A helical glutamate, held by arginine and tyrosine side chains of the starting antibody Fv, marked the site on the target, an RCK C-terminal domain-containing protein from a Synergistaceae bacterium. All structures were computed, and all effects came from comparing modelled interfaces rather than from measurement.

Target: MILRYARYPTGSGVLSIIEKIDAEMLEVAIPERSPAVGRTIMSLGLPKGILVALIVRRGEVFVPVGATVLQAGDKVIVFATSDLMPEAVEYLGVN

Starting Fv: VH: QVQLVQSGAEVKKPGSSVKVSCKVSGGNTSNIYVNWVRQAPGQGLEWMGRIRLTYGYTNYAQKFQGRVTITADESTSTAYMELSSLRSEDTAVYYCARNLRRKGFDIWGQGTMVTVSS VL: DIQMTQSPSSLSASVGDRVTITCQASQDIRFFLNWYQHKPGKAPNLLISDADELETGVPSRFSGSGSGTHFTFTISSLQPEDIATYYCQHYLPPGLYTFGQGTKLEIK

Predicted complex (target, then binder):
């Protein structure tokens, strides 16, 4: 399995493609102006098929739940199909 | 340089459907959302839905869910909005508009007048 | 759904006047609000993004402010070409886009 970032205008990047399934993992930075700041993952209304798998916060890695509140400065590890990853970026607000 | 050019005016009978096109020309079209907004006579602007030009992911306003279908042909950079079961209150100017990034709708088509009358 | 209410629905002012239009959201939308100008016979025109960010090419007499549920749009010195209907619009995901009902601006 090879993980890569897709380059997005505000610094999120690189795709990761598994040849047998059309799935990506993307690290998305949560900037201060992200629509996600101060909201629970559940309240974001992410399209079905997008998973916030991990949060990296102040050097710690943890698995979030729907009630987990996102903060500015978080890095979020997102898993989604290639066609849904642009939507994940839209909802998480990479500037 | 980017332009949105819409199909021409239409006159339709109640109960029929209308399909309006919106061609995006100029600039890079990958990551563009095309939105549909209408304005009935004497009324305000009303957002109907959008489509991501690549991959075709759509969102619809609740009011239009079930009557509006938004599609795209990526090879021609053209979005389409089809409104079914037309009523006289669907008489309006229909605009397409793009959003670049998550911000507002910065480029608009010229508008398409759709008249629904018996 | 998030409702957007503009005030006033219409107003008349003289050239050179300071004009203020407000927009109220039914829920906290932080700064996720845009302002549009819609002149008769033309497509709408985006003036302000993110409550206070003036779009490229928009004259500096236009400005916006506010956050949360209360927003203000100001024309510092009204010009004859500013006759239009003005709309606010929220865009906070996952909510669908909603326009305010509009404010019609006329010159006395």
């Amino acid at each position: 399995m090879i993980l890569r970032y897709a380059r997005y205008p505000t610094g999120s990047g690189v795709l990761s493609i598994i040849e047998k399934i059309d799935a990506e993992m993307l690290e998305v930075a949560i900037p201060e102006r992200s629509p996600a700041v101060g909201r629970t993952i559940m309240s974001l209304g992410l399209p079905k098929g997008i998973l916030v798998a991990l949060i990296v916060r102040r050097g710690e890695v943890f698995v979030p739940v729907g009630a987990t509140v996102l903060q500015a400065g978080d890095k979020v590890i997102v898993f989604a199909t290639s066609d849904l990853m642009p939507e994940a970026v839209e909802y998480l607000g990479v500037n | 340089q980017v332009q949105l050019v819409q199909s021409g005016a239409e006159v339709k009978k109640p109960g029929s459907s209308v399909k309006v096109s919106c061609k995006v020309s100029g600039g890079n079209t990958s990551n563009i959302y095309v939105n549909w907004v209408r304005q009935a006579p004497g009324q305000g602007l009303e957002w109907m839905g959008r489509i991501r030009l690549t991959y075709g992911y759509t969102n619809y306003a609740q009011k239009f869910q079930g009557r509006v279908t938004i599609t795209a042909d990526e090879s021609t950079s053209t979005a389409y909005m089809e409104l079914s079961s037309l009523r006289s209150e669907d008489t309006a100017v229909y605009y397409c508009a793009r959003n670049l990034r998550r911000k507002g709708f910065d480029i608009w088509g010229q508008g398409t007048m759709v008249t629904v009358s018996s | 759904d998030i409702q957007m209410t503009q005030s006033p629905s219409s107003l008349s002012a003289s050239v050179g006047d300071r004009v203020t239009i407000t927009c109220q959201a039914s829920q906290d939308i932080r700064f996720f609000l845009n302002w549009y100008q819609h002149k008769p016979g033309k497509a709408p025109n985006l003036l302000i993004s993110d409550a206070d960010e003036l779009e490229t090419g928009v004259p500096s007499r236009f400005s916006g402010s506010g956050s949360g549920t209360h927003f203000t749009f100001t024309i510092s010195s009204l010009q004859p070409e500013d006759i239009a209907t003005y709309y606010c619009q929220h865009y906070l995901p996952p909510g669908l886009y909603t326009f305010g009902q509009g404010t019609k601006l006329e010159i006395k």

That glutamate was Glu87. The heavy chain (H:) covered its helix, while the light chain (L:) mainly faced the loop around Pro35. Target residues carry no prefix, and numbering is sequential along each chain. The parent is the best design at each stage.

## Variant 1

The H:Arg102→Asn replacement was predicted to be neutral for binding, and the parent was retained. In CDR-H3, arginine had lain against Pro35, Glu90 and Gly93 and hydrogen-bonded to Asn95 and the Gly93 backbone. Asparagine instead made backbone hydrogen bonds with Glu90, apparently an even exchange.

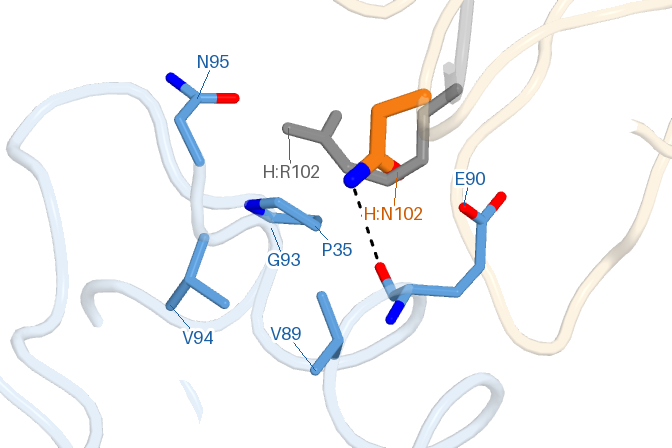
H:Arg102→Asn near Pro35, Glu90 and Asn95, with the old side chain gray, the new one orange and target residues blue. Dashes in these pictures mark polar contacts in a single prediction; the discussion ignores those that don't recur across predictions.

## Variant 2

H:Arg52→His, in CDR-H2, greatly reduced predicted binding and was dropped. Arginine had rested on Pro86, whereas the variant could not be placed reliably on the target. The shorter, largely uncharged histidine may have suited this acidic helix poorly.

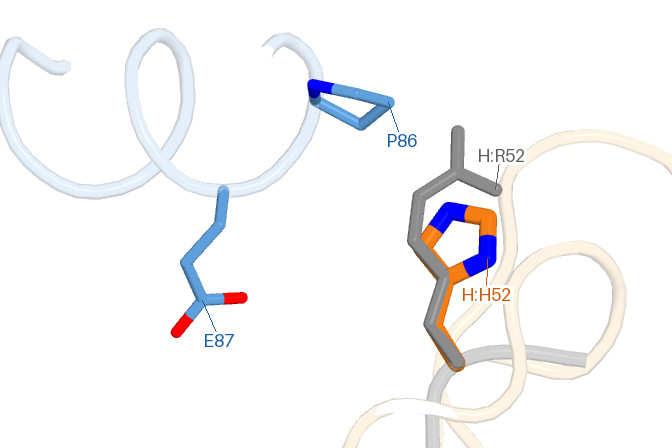
H:Arg52→His beside Pro86 and Glu87.

## Variant 3

Once H:Arg102→Asn, L:Tyr91→Asn and L:Pro93→Ile were introduced, the modelled interaction strengthened, giving a new parent. H:Asn102 bonded to Glu90 as before, and L:91 still had no stable target contact. Proline at L:93 had contacted Pro35, Tyr91 and Arg39, but isoleucine only grazed Arg39. Nearby, L:Pro94 left Gly45 and met Glu90, and both it and H:Asn59 gained hydrogen bonds to Tyr91. Since H:Asn102 alone had been neutral, the gain probably involved a rearranged CDR-L3, although neither light-chain replacement was isolated.

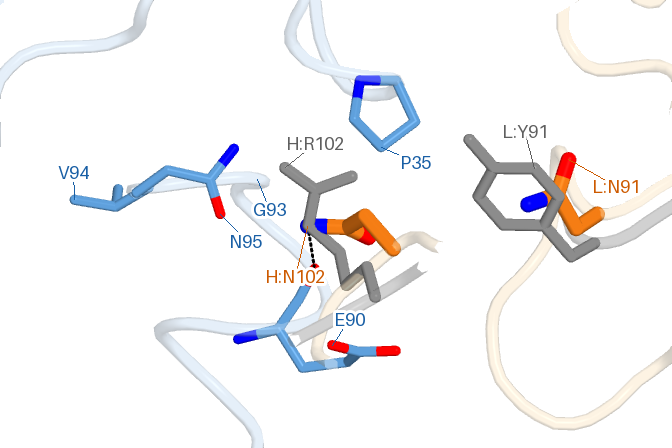
H:Arg102→Asn and L:Tyr91→Asn, with Pro35, Glu90 and Asn95.

## Variant 4

Relative to the parent, the combination of H:Arg50→Pro, H:Tyr57→Asn and L:Arg30→Asn was predicted to bind far worse and was discarded. The original residues had supplied, respectively, salt bridges to Glu87 and Glu90, packing around Pro47 and Glu87, and hydrogen bonds to the Ser34 and Val37 backbone. No dependable pose emerged, and the loss could not be apportioned.

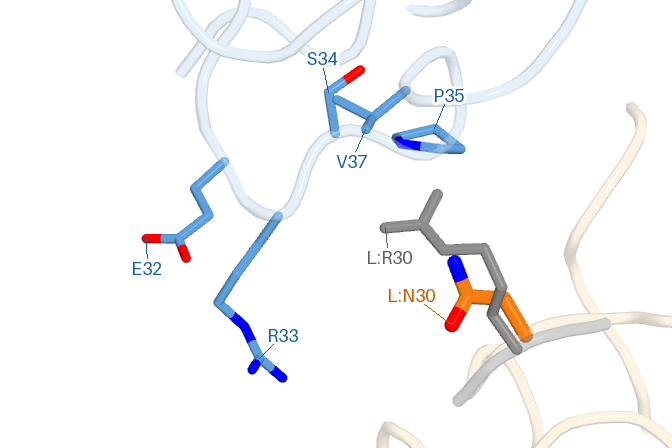
L:Arg30→Asn near Ser34 and Val37, with the variant overlaid on the parent's pose.

## Variant 5

The replacements H:Arg50→Gln, L:Arg30→Val and L:Leu92→Phe sharply weakened predicted binding and were not kept. Glutamine lacked the charge for the glutamate salt bridges, valine could not donate side-chain hydrogen bonds to the loop, and phenylalanine added bulk beside Pro35. Any of these could have contributed, and the pose was again uncertain.

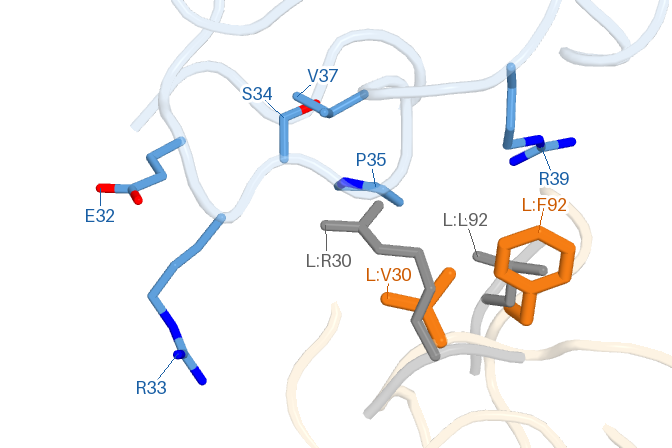
L:Arg30→Val and L:Leu92→Phe near Ser34, Pro35 and Val37, overlaid on the parent's pose.

## Variant 6

L:Phe31→Tyr, in CDR-L1, was far less favorable for computed binding and was set aside. Tyrosine preserved the packing against Arg33 and added a hydrogen bond to its backbone, while the distant H:Asn102 lost one to Glu90. These contacts did not explain so large a loss.

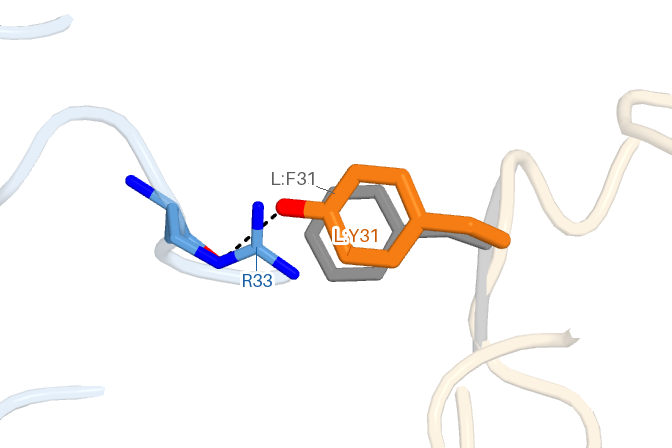
L:Phe31→Tyr beside Arg33.

## Variant 7

With H:Tyr57→His, L:Phe32→His and L:Leu92→Met in place, the predicted interaction weakened greatly, so the parent stood. H:His57 kept Glu87 but lost the nonpolar contacts with Pro47 and Leu84. L:His32 remained on Pro35, whereas L:Met92 moved from Pro35 to Arg39. H:Arg50 also lost its bridge to Glu87, and H:Arg52 left Pro86. A loosened hold on the helix was a plausible cause, but no single replacement could be blamed.

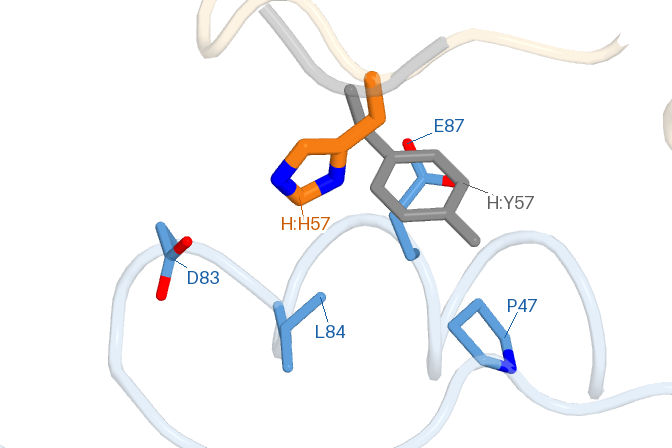
H:Tyr57→His with Pro47, Leu84 and Glu87.

## Variant 8

Compared with the parent, H:Tyr55→Asn was predicted to bind better and was carried forward. Tyrosine had lain against Asp83 and Pro86; the compact amide hydrogen-bonded to the Asp83 backbone and to Glu87. H:Arg52 gained a hydrogen bond to the Pro86 backbone and took over the Glu87 salt bridge from H:Arg50. Removing the ring probably allowed a closer polar fit, outweighing hydrogen bonds lost at H:Asn102 and L:Pro94.

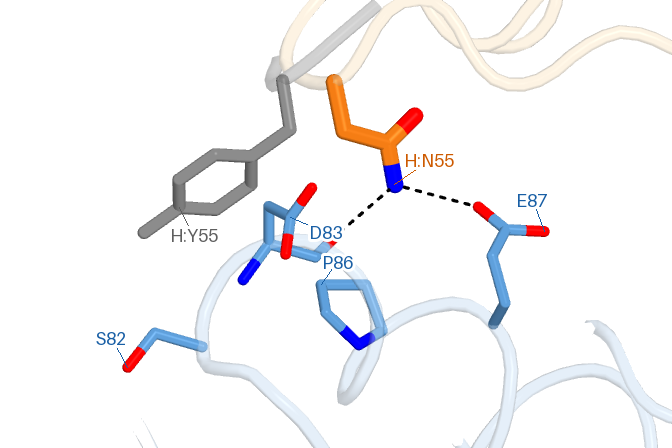
H:Tyr55→Asn with Asp83, Pro86 and Glu87.

## Variant 9

The set H:Arg50→Met, H:Arg101→Thr and H:Asn102→Lys severely impaired modelled binding and was rejected. Methionine gave up the Glu90 salt bridge and found no lasting contact. Threonine traded a hydrogen bond to Asn95 for packing on Glu90. Lysine reached Pro35 and Gly93 and formed its own bridge to Glu90, yet the added contacts did not rescue the combination.

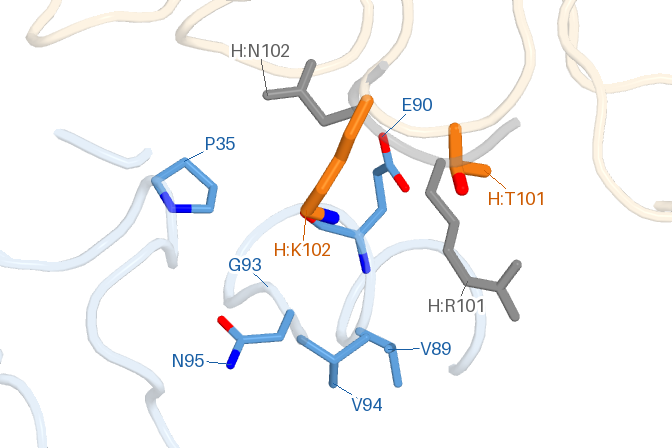
H:Arg101→Thr and H:Asn102→Lys near Pro35, Glu90 and Asn95.

## Variant 10

H:Arg50→Trp alone caused a large fall in predicted binding and was not adopted. Arginine had paired with Glu90, and with tryptophan no credible pose was found. Together with the proline, glutamine and methionine variants, this suggested a need for positive charge here, although bulk may also have mattered.

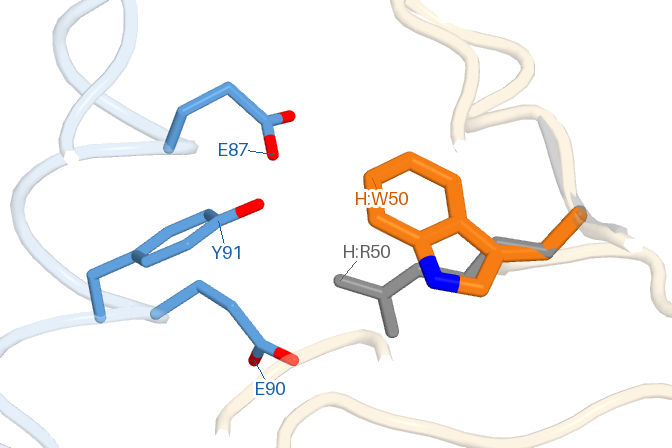
H:Arg50→Trp near Glu87, Glu90 and Tyr91, overlaid on the parent's pose.

## Variant 11

After H:Arg52→Pro was introduced, the computed interaction became much weaker, and the parent was kept. Arginine had engaged Pro86 and formed a salt bridge with Glu87, which proline scarcely reached. H:Arg50 regained its bridge to Glu87 without making up the loss. As with histidine, the missing length and charge were a likely cause.

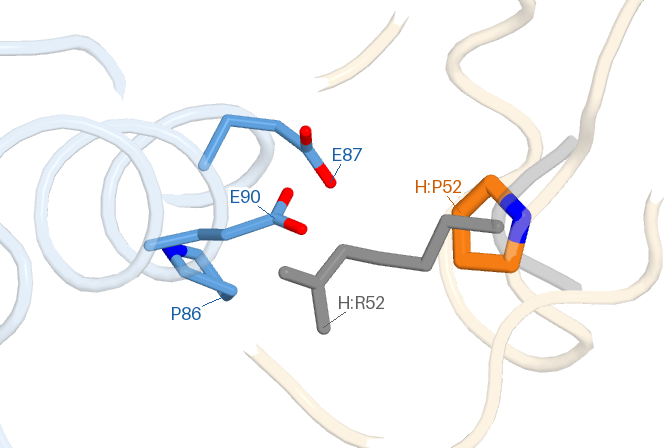
H:Arg52→Pro with Pro86, Glu87 and Glu90.

## Variant 12

Against the parent, H:Arg101→Thr was predicted to bind about equally well and was not taken forward. The hydrogen bond to Asn95 gave way to packing and a hydrogen bond with Glu90. This arginine thus seemed dispensable, which pointed to the other replacements as the source of the loss in variant 9.

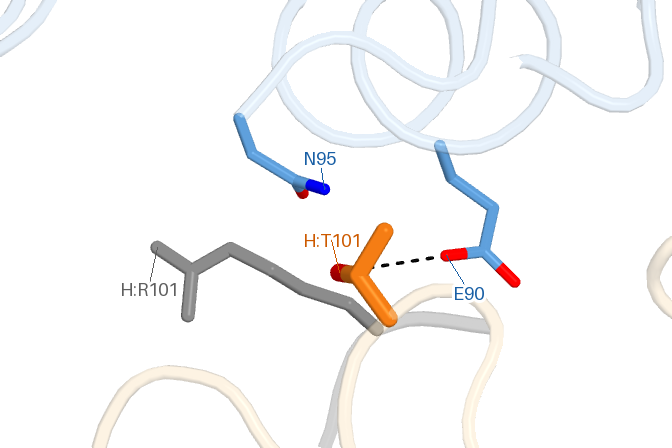
H:Arg101→Thr between Glu90 and Asn95.

## Variant 13

The H:Tyr57→Leu replacement lowered predicted binding greatly and was abandoned. Leucine still touched Pro47 and Glu87, but H:Arg52 lost its packing on Glu87 and its hydrogen bond to Pro86. The broad tyrosine ring may have fitted this surface better, though the contacts accounted poorly for the size of the effect.

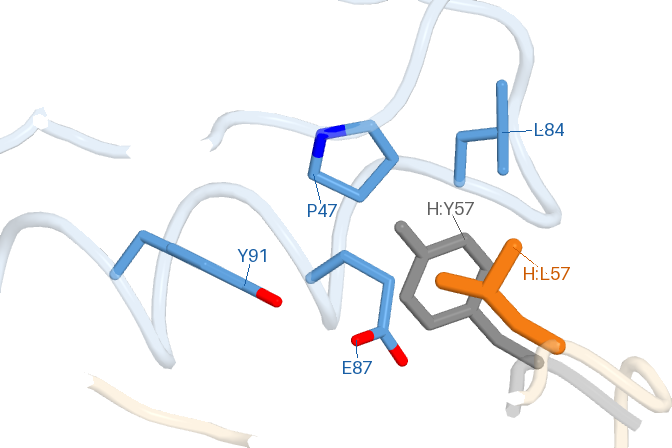
H:Tyr57→Leu with Pro47, Leu84 and Glu87.

## Variant 14

H:Arg101→Pro improved predicted binding, and the variant became the parent. Proline replaced the hydrogen bond to Asn95 with packing against both Glu90 and Asn95. H:Tyr33 gained a hydrogen bond to Glu90, H:Arg50 recovered its Glu87 bridge and H:Asn102 met Pro35, although H:Arg52 lost some contacts. Because threonine had been neutral, the benefit probably came from proline's shape or rigidity rather than simply from removing arginine.

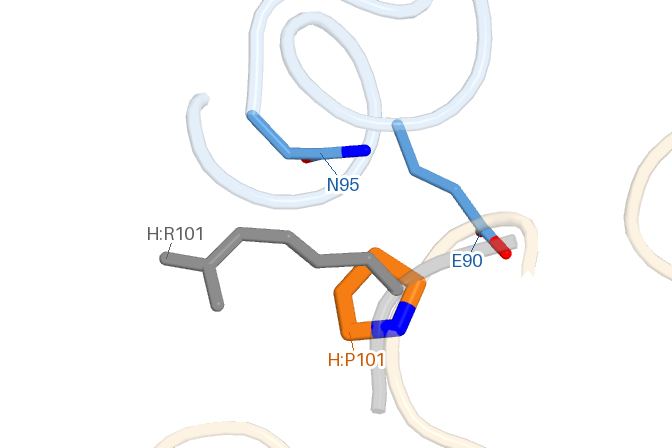
H:Arg101→Pro beside Glu90 and Asn95.

## Variant 15

Once L:Pro94→Leu was introduced, the modelled interaction weakened sharply, and the replacement was discarded. Proline had nestled against Glu90 and Tyr91, with a backbone hydrogen bond to the latter, whereas leucine merely brushed Pro35. H:Arg50 also lost Glu87. The proline ring may have held CDR-L3 in a shape that fitted the helix.

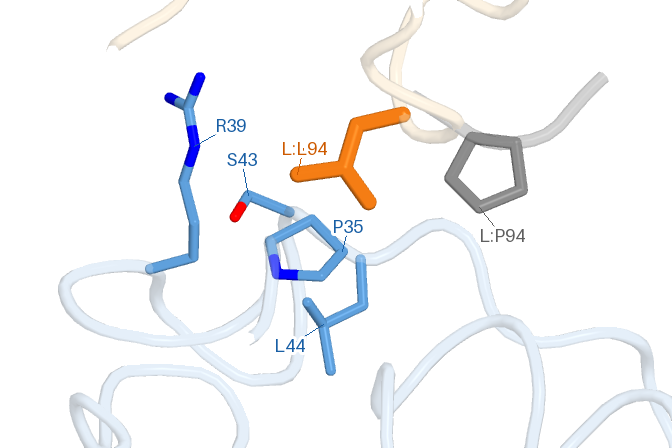
L:Pro94→Leu near Pro35, Arg39 and Leu44, with the parent overlaid on the variant's pose.

## Final design and preferences of the site

Variant 14 was the best overall, with a confidently modelled interface and far better predicted binding than the starting Fv. It carried H:Tyr55→Asn, H:Arg101→Pro, H:Arg102→Asn, L:Tyr91→Asn and L:Pro93→Ile.

Final Fv: VH: QVQLVQSGAEVKKPGSSVKVSCKVSGGNTSNIYVNWVRQAPGQGLEWMGRIRLTNGYTNYAQKFQGRVTITADESTSTAYMELSSLRSEDTAVYYCARNLPNKGFDIWGQGTMVTVSS VL: DIQMTQSPSSLSASVGDRVTITCQASQDIRFFLNWYQHKPGKAPNLLISDADELETGVPSRFSGSGSGTHFTFTISSLQPEDIATYYCQHNLIPGLYTFGQGTKLEIK

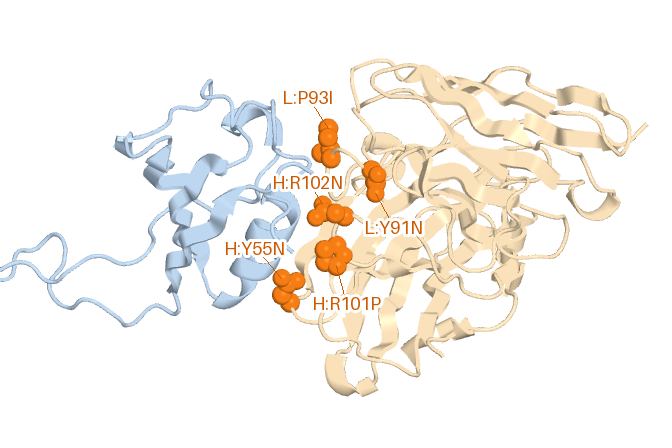
The final complex, with the target pale blue, the binder pale orange and side chains differing from the start as orange spheres.

The predictions favored long, positive side chains at H:50 and H:52 against Glu87 and Glu90, supported by H:Tyr33. They also favored a small amide at H:55 near Asp83, tyrosine at H:57 over Pro47 and Leu84, and prolines at H:101 and L:94 beside Glu90. H:102 accepted either arginine or asparagine.

On the target loop, the best design kept phenylalanine at L:31 against Arg33. It also retained L:Arg30 along the backbone, nonpolar L:Phe32 and L:Leu92 on Pro35, and acidic L:Asp50 and L:Glu53 at Arg33, although these were never tested individually.

The predictions argued against removing either CDR-H2 arginine, shrinking H:Tyr57, adding a hydroxyl at L:31 or placing leucine at L:94. Extra hydrogen bonds or salt bridges did not by themselves ensure better predicted binding.